# Editing a minibinder against a Streptomyces NAD(P)-binding domain-containing protein

A tryptophan on a helix, beside a largely hydrophobic strand, marks the site on this target, an NAD(P)-binding domain-containing protein from Streptomyces. The starting design, a 94-residue minibinder, pairs its fourth strand with that strand and lays its helix against the target's. All structures and changes in binding are computed, and none is confirmed by measurement.

Target: MARVAVLSAGSWGTTLAKVFADAGSDVSIHARRPGVVAEINVRHQNARYLPEVVLPDRFRATADPLEALAGARHAVLSIPAQALRANLAAWAPHIEPDAVVVSSMSACFSTRSVEDVADRGR

Starting design: GMNIEKERLSDNLVRIRINISFYNEKKGKELSYRIDFLVLKAGKRIFILVAFEYLGDDDDDDDDDDDINKLLYEQLSKNKKEIYNVIFQNPIFQ

Predicted starting complex, target first:
Amino acid sequence: MARVAVLSAGSWGTTLAKVFADAGSDVSIHARRPGVVAEINVRHQNARYLPEVVLPDRFRATADPLEALAGARHAVLSIPAQALRANLAAWAPHIEPDAVVVSSMSACFSTRSVEDVADRGR
Amino acid sequence: GMNIEKERLSDNLVRIRINISFYNEKKGKELSYRIDFLVLKAGKRIFILVAFEYLGDDDDDDDDDDDINKLLYEQLSKNKKEIYNVIFQNPIFQ
């Protein structure tokens, strides 16, 4: 069975993780705060981002990004570029993204669409 | 509705663009969103980077942000298997 790691449990990461879990994937999402991990794993909730939604059992969380990536066939990076660079060293043994592509995506996410960034050429 | 666009940006990089539109009864209008997935193949693993964009009115700062997340989740959930297959089982990499 395919396993999907999601880094990290922001609004969009949580939403996409739920969608993929509902599609049948085992999902492990990285959340820095132990309270959020317990909310997901024990209470099957995330009140901040999916209020009143019950999370399926295959939707699990961990405070360790390496544990989220362990055995994962796919990785979803759903964080702003500024945060990605700050955390890349900790994730690097298990993630080999093109930093230029990540930077371009996050700029589009923060200020404008991907097409606008591509058209500017940098 | 929902449509999906695919574009190969390089040998190992594909953009999957999902455009989502739905009617919001509270605002009395159709809302549109664009989600870009940059799908990068690195060896046998696939890495996905996500960008999200509102395509509606410019100043939707406070009104119903929590409702919008739930409505967006509901629209994506209706097509969850198609979305999963397009992103993770993309034949362009095979």

Each mutant carries binder edits made on the current lead, initially the starting design.

## Phe47Tyr, Val50Ile, Ile83Arg

This mutant has tyrosine in place of Phe47, isoleucine in place of Val50 and arginine in place of Ile83. Phe47 touches target Ala75 and Ile95, Val50 meets target Leu16 and pairs with Leu77, and Ile83 grazes target Phe20.

Against the current lead, the mutant likely loses heavily on binding. No reliable pose emerges to show why.

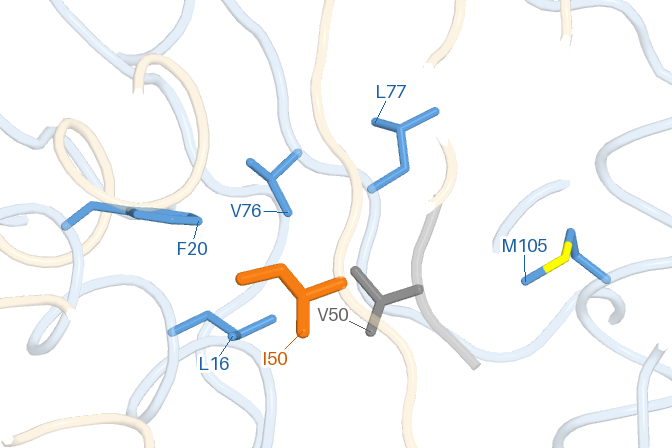
Isoleucine (orange) in place of Val50 (gray) is overlaid on the earlier pose, near target Leu16, Val76 and Leu77 (blue). Dashes in these pictures mark polar contacts in a single prediction; the text follows the consensus of the predictions, so the two can differ.

## Phe37Asn, Ile48Met, Lys70Glu

The edits are asparagine in place of Phe37, methionine in place of Ile48 and glutamate in place of Lys70. The old side chains touch target Leu16, Val76 and, faintly, Glu52, respectively.

With these introduced, predicted affinity falls sharply. The binder cannot be placed confidently, though lost hydrophobic cover for target Leu16 may contribute.

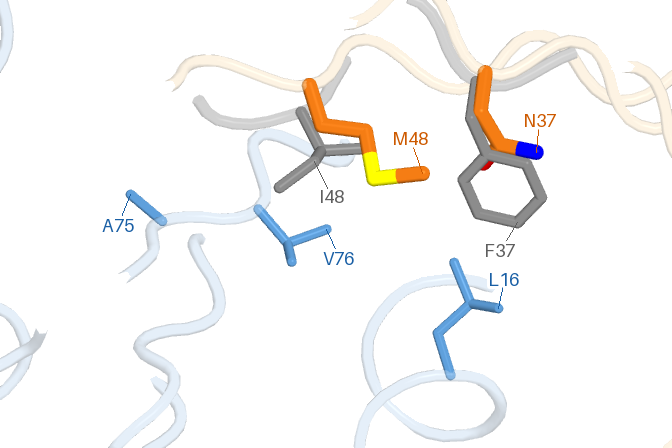
Methionine in place of Ile48 and asparagine in place of Phe37 are overlaid near target Leu16, Ala75 and Val76.

## Arg17Tyr, Arg34Asn, Phe37Met, Ile87Val

Tyrosine stands in place of Arg17, asparagine in place of Arg34, methionine in place of Phe37 and valine in place of Ile87. The arginines lack stable contacts, while Phe37 and Ile87 rest on target Leu16 and Phe20.

Computed affinity decreases greatly relative to the current lead. The pose is uncertain, leaving the cause unresolved.

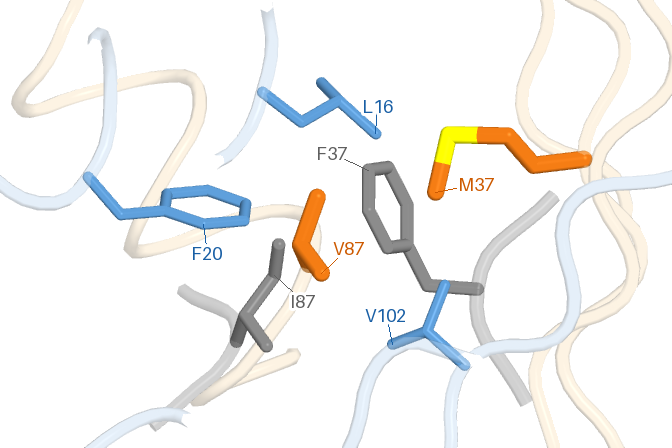
Valine in place of Ile87 and methionine in place of Phe37 appear with target Leu16, Phe20 and Val102.

## Leu13Val, Asp36Thr, Phe37Tyr, Val50His

This mutant has valine in place of Leu13, threonine in place of Asp36, tyrosine in place of Phe37 and histidine in place of Val50. Only Phe37 and Val50 engage the target steadily, both packing against its Leu16.

The mutant likely loses by a wide margin and has no dependable pose. Polar groups may suit this hydrophobic patch poorly.

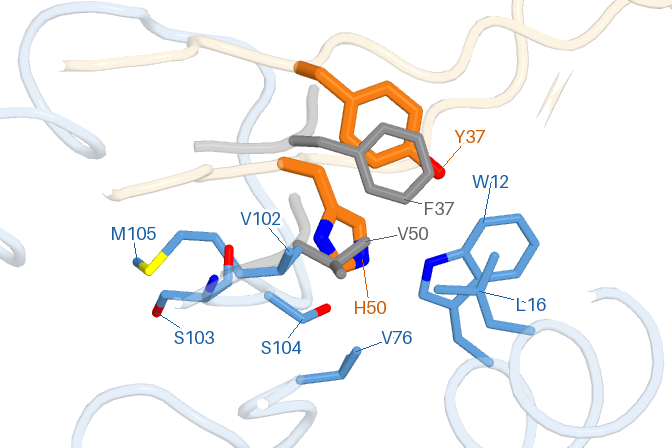
Histidine in place of Val50 and tyrosine in place of Phe37 appear with target Trp12, Leu16 and Val76.

## Glu53Ala

Alanine in place of Glu53 removes a carboxylate from a residue that brushes target Ser113.

With this edit, predicted affinity falls. Ala53 skims target Ala107 in a shifted pose. Binder Lys70 gains a salt bridge to target Glu52, but binder Val50 loses its backbone bond to target Leu77, suggesting that strand pairing matters more.

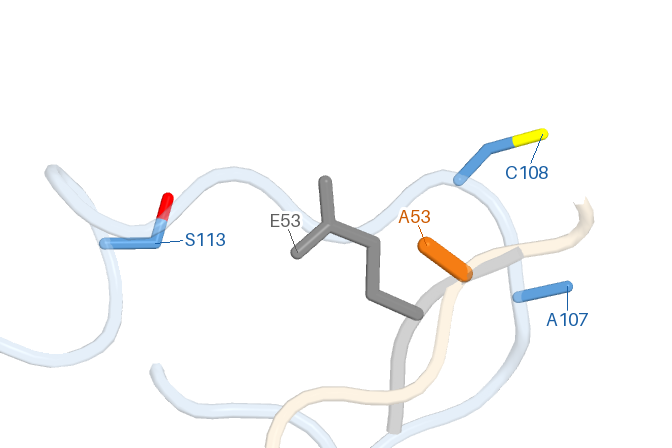
Alanine in place of Glu53 appears with target Ala107, Cys108 and Ser113.

## Phe88Leu

Leucine in place of Phe88 alters a helix residue lying against target Val4, Phe20 and His74.

Modelled affinity increases, and this mutant becomes the current lead. Leucine keeps those partners and adds a backbone hydrogen bond to target His74, which binder Ile48 now also touches. The smaller hydrophobic side chain may let helix and strand settle together.

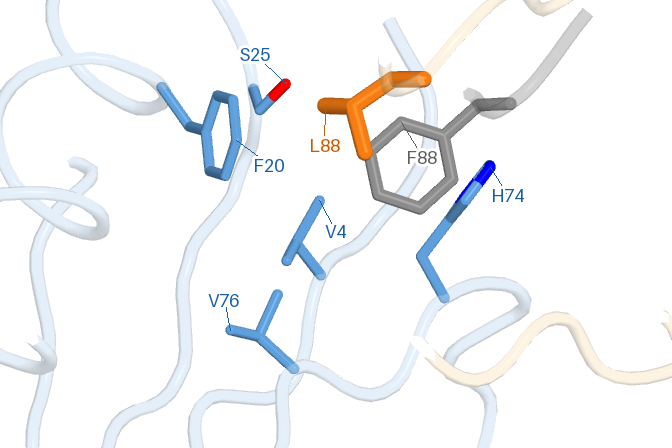
Leucine in place of Phe88 appears with target Val4, Phe20 and His74.

## Asn3Arg, Ala51Ser, Phe52His, Lys70Phe

The edits are arginine in place of Asn3, serine in place of Ala51, histidine in place of Phe52 and phenylalanine in place of Lys70. Asn3 and Ala51 currently lack stable contacts, Phe52 touches target Trp12, Val114 and Val117, and Lys70 grazes target Glu52.

This mutant likely wins on binding and is carried forward. The pose shifts: His52 stays against target Trp12 and hydrogen-bonds to it, Ser51 meets target Phe109, and Phe70 reaches target Val53. Arg3 remains unengaged. No edit can be credited alone.

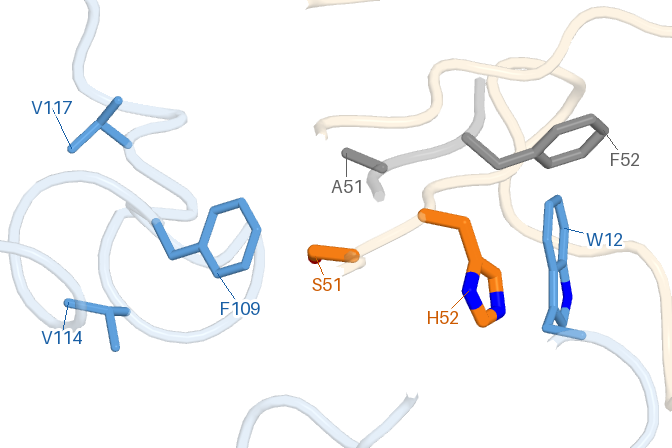
Histidine in place of Phe52 and serine in place of Ala51 appear with target Trp12 and Phe109.

## Asn19Asp

Aspartate in place of Asn19 adds charge at a second-strand position without a steady target partner.

Predicted affinity roughly matches that of the current lead, which is retained. Binder Ala42 gains contact with target Val101, but Asp19 stays unengaged, probably explaining the tolerance.

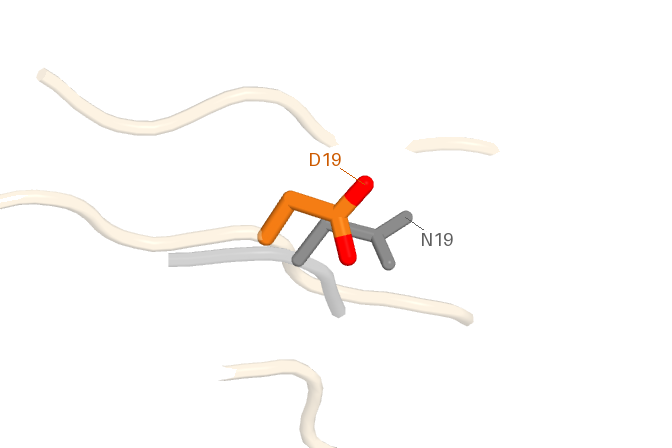
Aspartate in place of Asn19 is shown with no target residue close enough to draw.

## Leu13Arg

Arginine in place of Leu13 changes a second-strand residue in glancing contact with target Cys108.

With this edit, expected affinity falls steeply. Arg13 finds no stable partner, and the pose shifts, separating binder Phe37 and Leu40 from target Leu16 and Met105. The charge may disturb how the sheet sits.

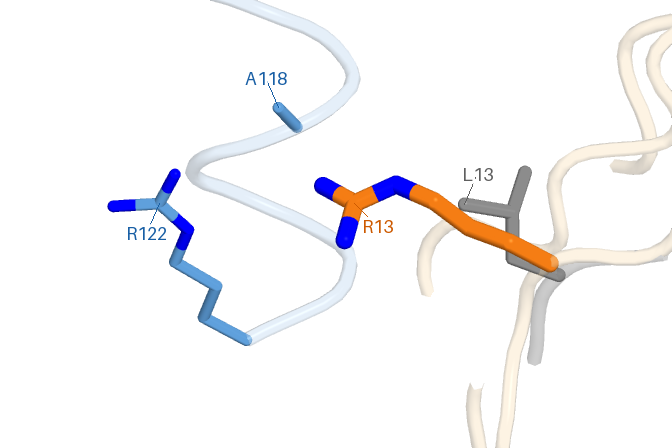
Arginine in place of Leu13 appears with target Ala118 and Arg122, the old binder overlaid.

## Asp36Ile, Leu49Ile, Glu53Tyr, Lys80Ile

This mutant has isoleucine in place of Asp36, Leu49 and Lys80, and tyrosine in place of Glu53. Leu49 nestles among target Leu77, Leu84, Met105 and Phe109, Lys80 touches target Asp22, and the others lack steady contacts.

Against the current lead, it likely loses badly. No trustworthy pose results, though branching near the backbone at position 49 or lost charge at 80 could contribute.

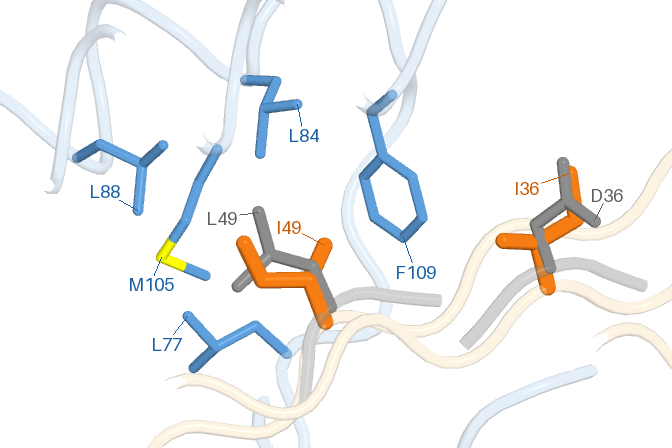
Isoleucines in place of Leu49 and Asp36 are overlaid near target Leu77, Leu84 and Met105.

## Leu88Phe

Phenylalanine in place of Leu88 restores the original binder residue where leucine touches target Val4, Phe20 and His74.

Computed affinity decreases greatly. The ring leaves target Val4 for Val100 and Val102, and target His74 loses its hydrogen bond to this residue and its contact with binder Ile48. This supports leucine as the better fit.

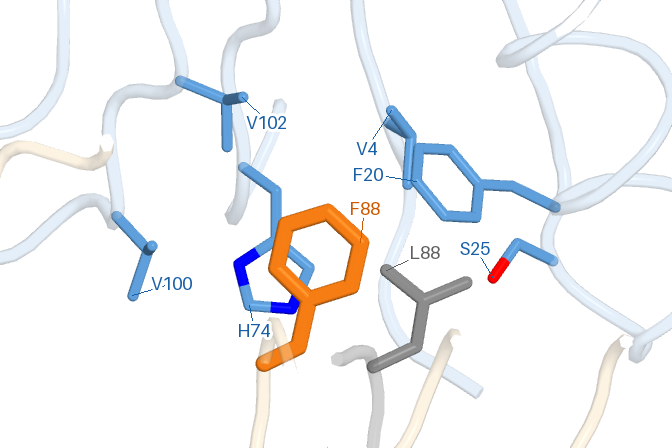
Phenylalanine in place of Leu88 appears with target Val4, Phe20, His74 and Val100.

## Ile46Pro, Leu49Asp, Val50Ser, Ser51Ala

The fourth strand receives proline in place of Ile46, aspartate in place of Leu49, serine in place of Val50 and alanine in place of Ser51. Ile46 and Val50 pair with the target strand, while Leu49 and Ser51 both touch target Phe109.

With these introduced, predicted affinity falls sharply. The binder sits differently, with none of the edited residues steadily engaged. Proline lacks a backbone hydrogen-bond donor and aspartate is costly to bury, so both pairing and packing plausibly suffer.

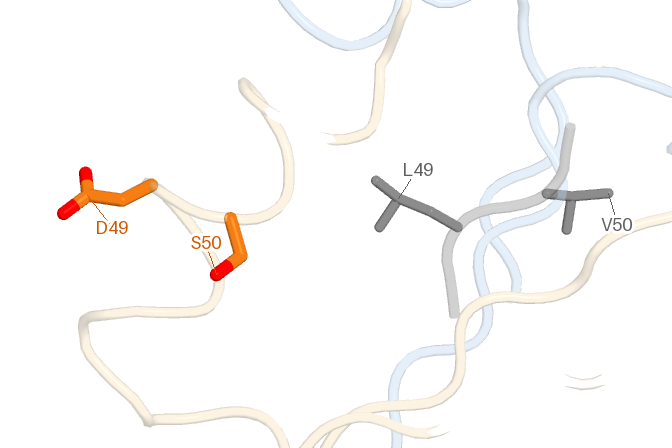
Aspartate in place of Leu49 and serine in place of Val50 appear with the old binder overlaid and no target residue nearby.

## Arg45Lys, Ile46Gly, Val50Ala

The edits are lysine in place of Arg45, glycine in place of Ile46 and alanine in place of Val50. Arg45 hydrogen-bonds to the backbone of target Leu69 and Ala72, while the Ile46 and Val50 side chains touch target His74 and Leu16.

Modelled affinity increases, making this the current lead. Lys45 and Gly46 preserve their predecessors' hydrogen bonds, and Ala50 extends the pairing to target Ile79. Binder Asp36 and Leu38 reach target Leu84, although binder His52 loses its hydrogen bond to target Trp12. Smaller side chains may let the sheet sit closer.

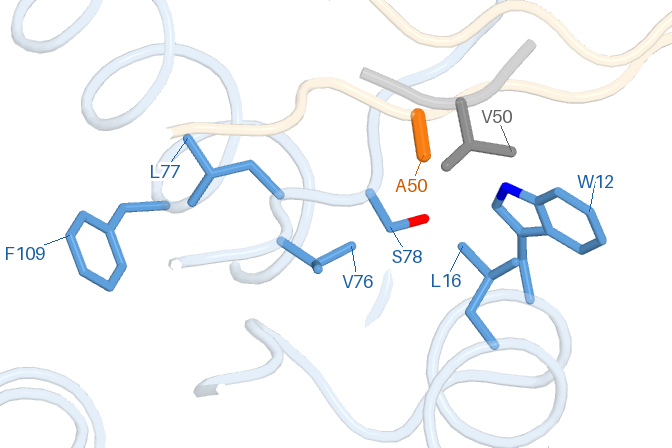
Alanine in place of Val50 appears with target Trp12, Leu16 and Leu77.

## His52Val

Valine in place of His52 removes a ring resting on target Trp12.

Against the current lead, this edit likely loses heavily. Valine still touches the tryptophan, but binder Asp36 and Glu53 leave target Leu84 and Ala81. A flat ring may position the strand better.

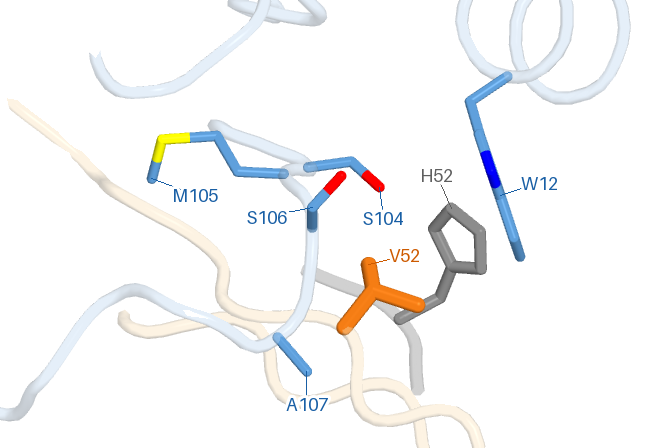
Valine in place of His52 appears with target Trp12 and Met105, the old binder overlaid.

## Asn12Gln, Asp66Gly, Lys80Val, Phe93Leu

This mutant has glutamine in place of Asn12, glycine in place of Asp66, valine in place of Lys80 and leucine in place of Phe93. Asn12 touches target Pro97, Asp66 grazes target Arg48, Lys80 meets target Asp22 and Ala23, and Phe93 rests on target His74.

With these introduced, expected affinity falls steeply. In a different pose, Gln12 is unengaged, Gly66 stays marginal, Val80 adds target Val19 and Leu93 moves to target Val100. These contacts reveal no single cause.

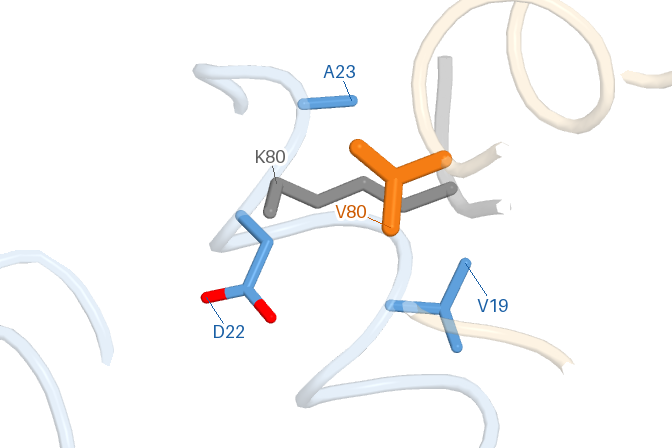
Valine in place of Lys80 appears with target Val19, Asp22 and Ala23, the old binder overlaid.

## Arg15Gln, Lys45Gln, Gly46Asn, Tyr73Ala

The edits are glutamine in place of Arg15 and Lys45, asparagine in place of Gly46 and alanine in place of Tyr73. Arg15 is unengaged, and Lys45 and Gly46 bond to the target backbone. Tyr73 touches target Thr15, Lys18 and Leu50, hydrogen-bonding to the lysine.

Predicted affinity decreases greatly relative to the current lead. Gln45 and Asn46 keep those backbone bonds, and Asn46 adds a hydrogen bond to target His74. However, Ala73 retains only target Thr15, and binder Asp36 and Leu38 leave target Leu84. Either loss could contribute.

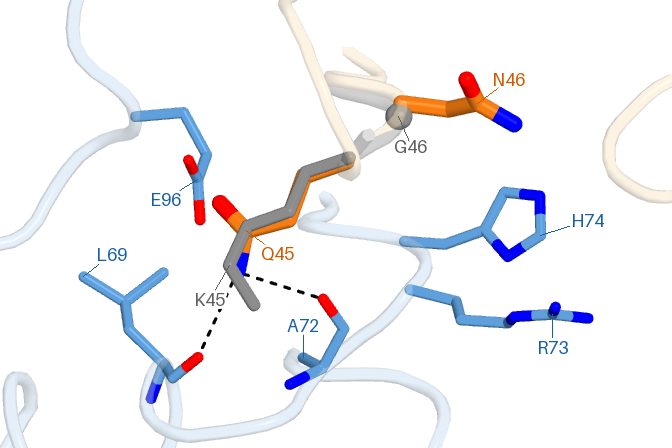
Glutamine in place of Lys45 and asparagine in place of Gly46 appear with target Leu69, Ala72 and His74, the old binder overlaid.

## The final design and what the target favors

The best design combines Arg3, Lys45, Gly46, Ala50, Ser51, His52, Phe70 and Leu88. It is predicted to bind far better than the start, through a confidently modelled interface.

Final design: GMRIEKERLSDNLVRIRINISFYNEKKGKELSYRIDFLVLKAGKKGFILASHEYLGDDDDDDDDDDDINFLLYEQLSKNKKEIYNVILQNPIFQ

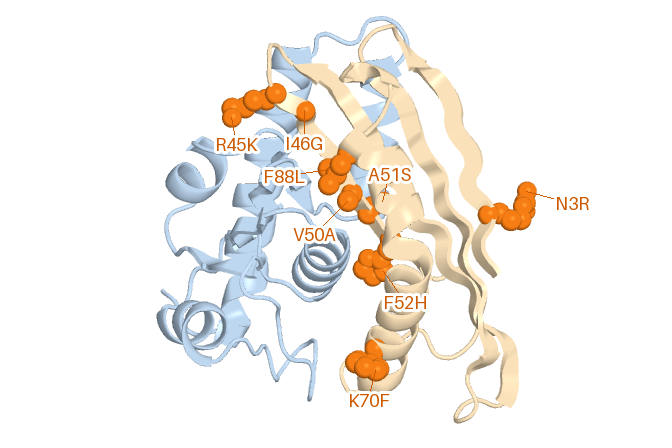
The final complex shows the target in pale blue and the binder in pale orange, with changed side chains as orange spheres.

The predictions favor backbone pairing of binder positions 46, 48 and 50 along target Arg73 to Ile79. Small residues at 46 and 50 do well, though they are tested together only alongside Lys45. Hydrophobic binder residues flank this pairing: Phe37 on target Leu16, Leu38 on target Leu84 and Leu88, and Leu49 on target Leu77 and Trp91.

Single edits support leucine over phenylalanine at binder position 88, histidine over valine at 52 against target Trp12, leucine over arginine at 13, and glutamate over alanine at 53, which ultimately forms a salt bridge with target Arg85. Grouped edits suggest, less firmly, keeping Tyr73 and Lys80 on the binder helix and avoiding proline in the pairing strand or polar side chains at 37, 49 and 50.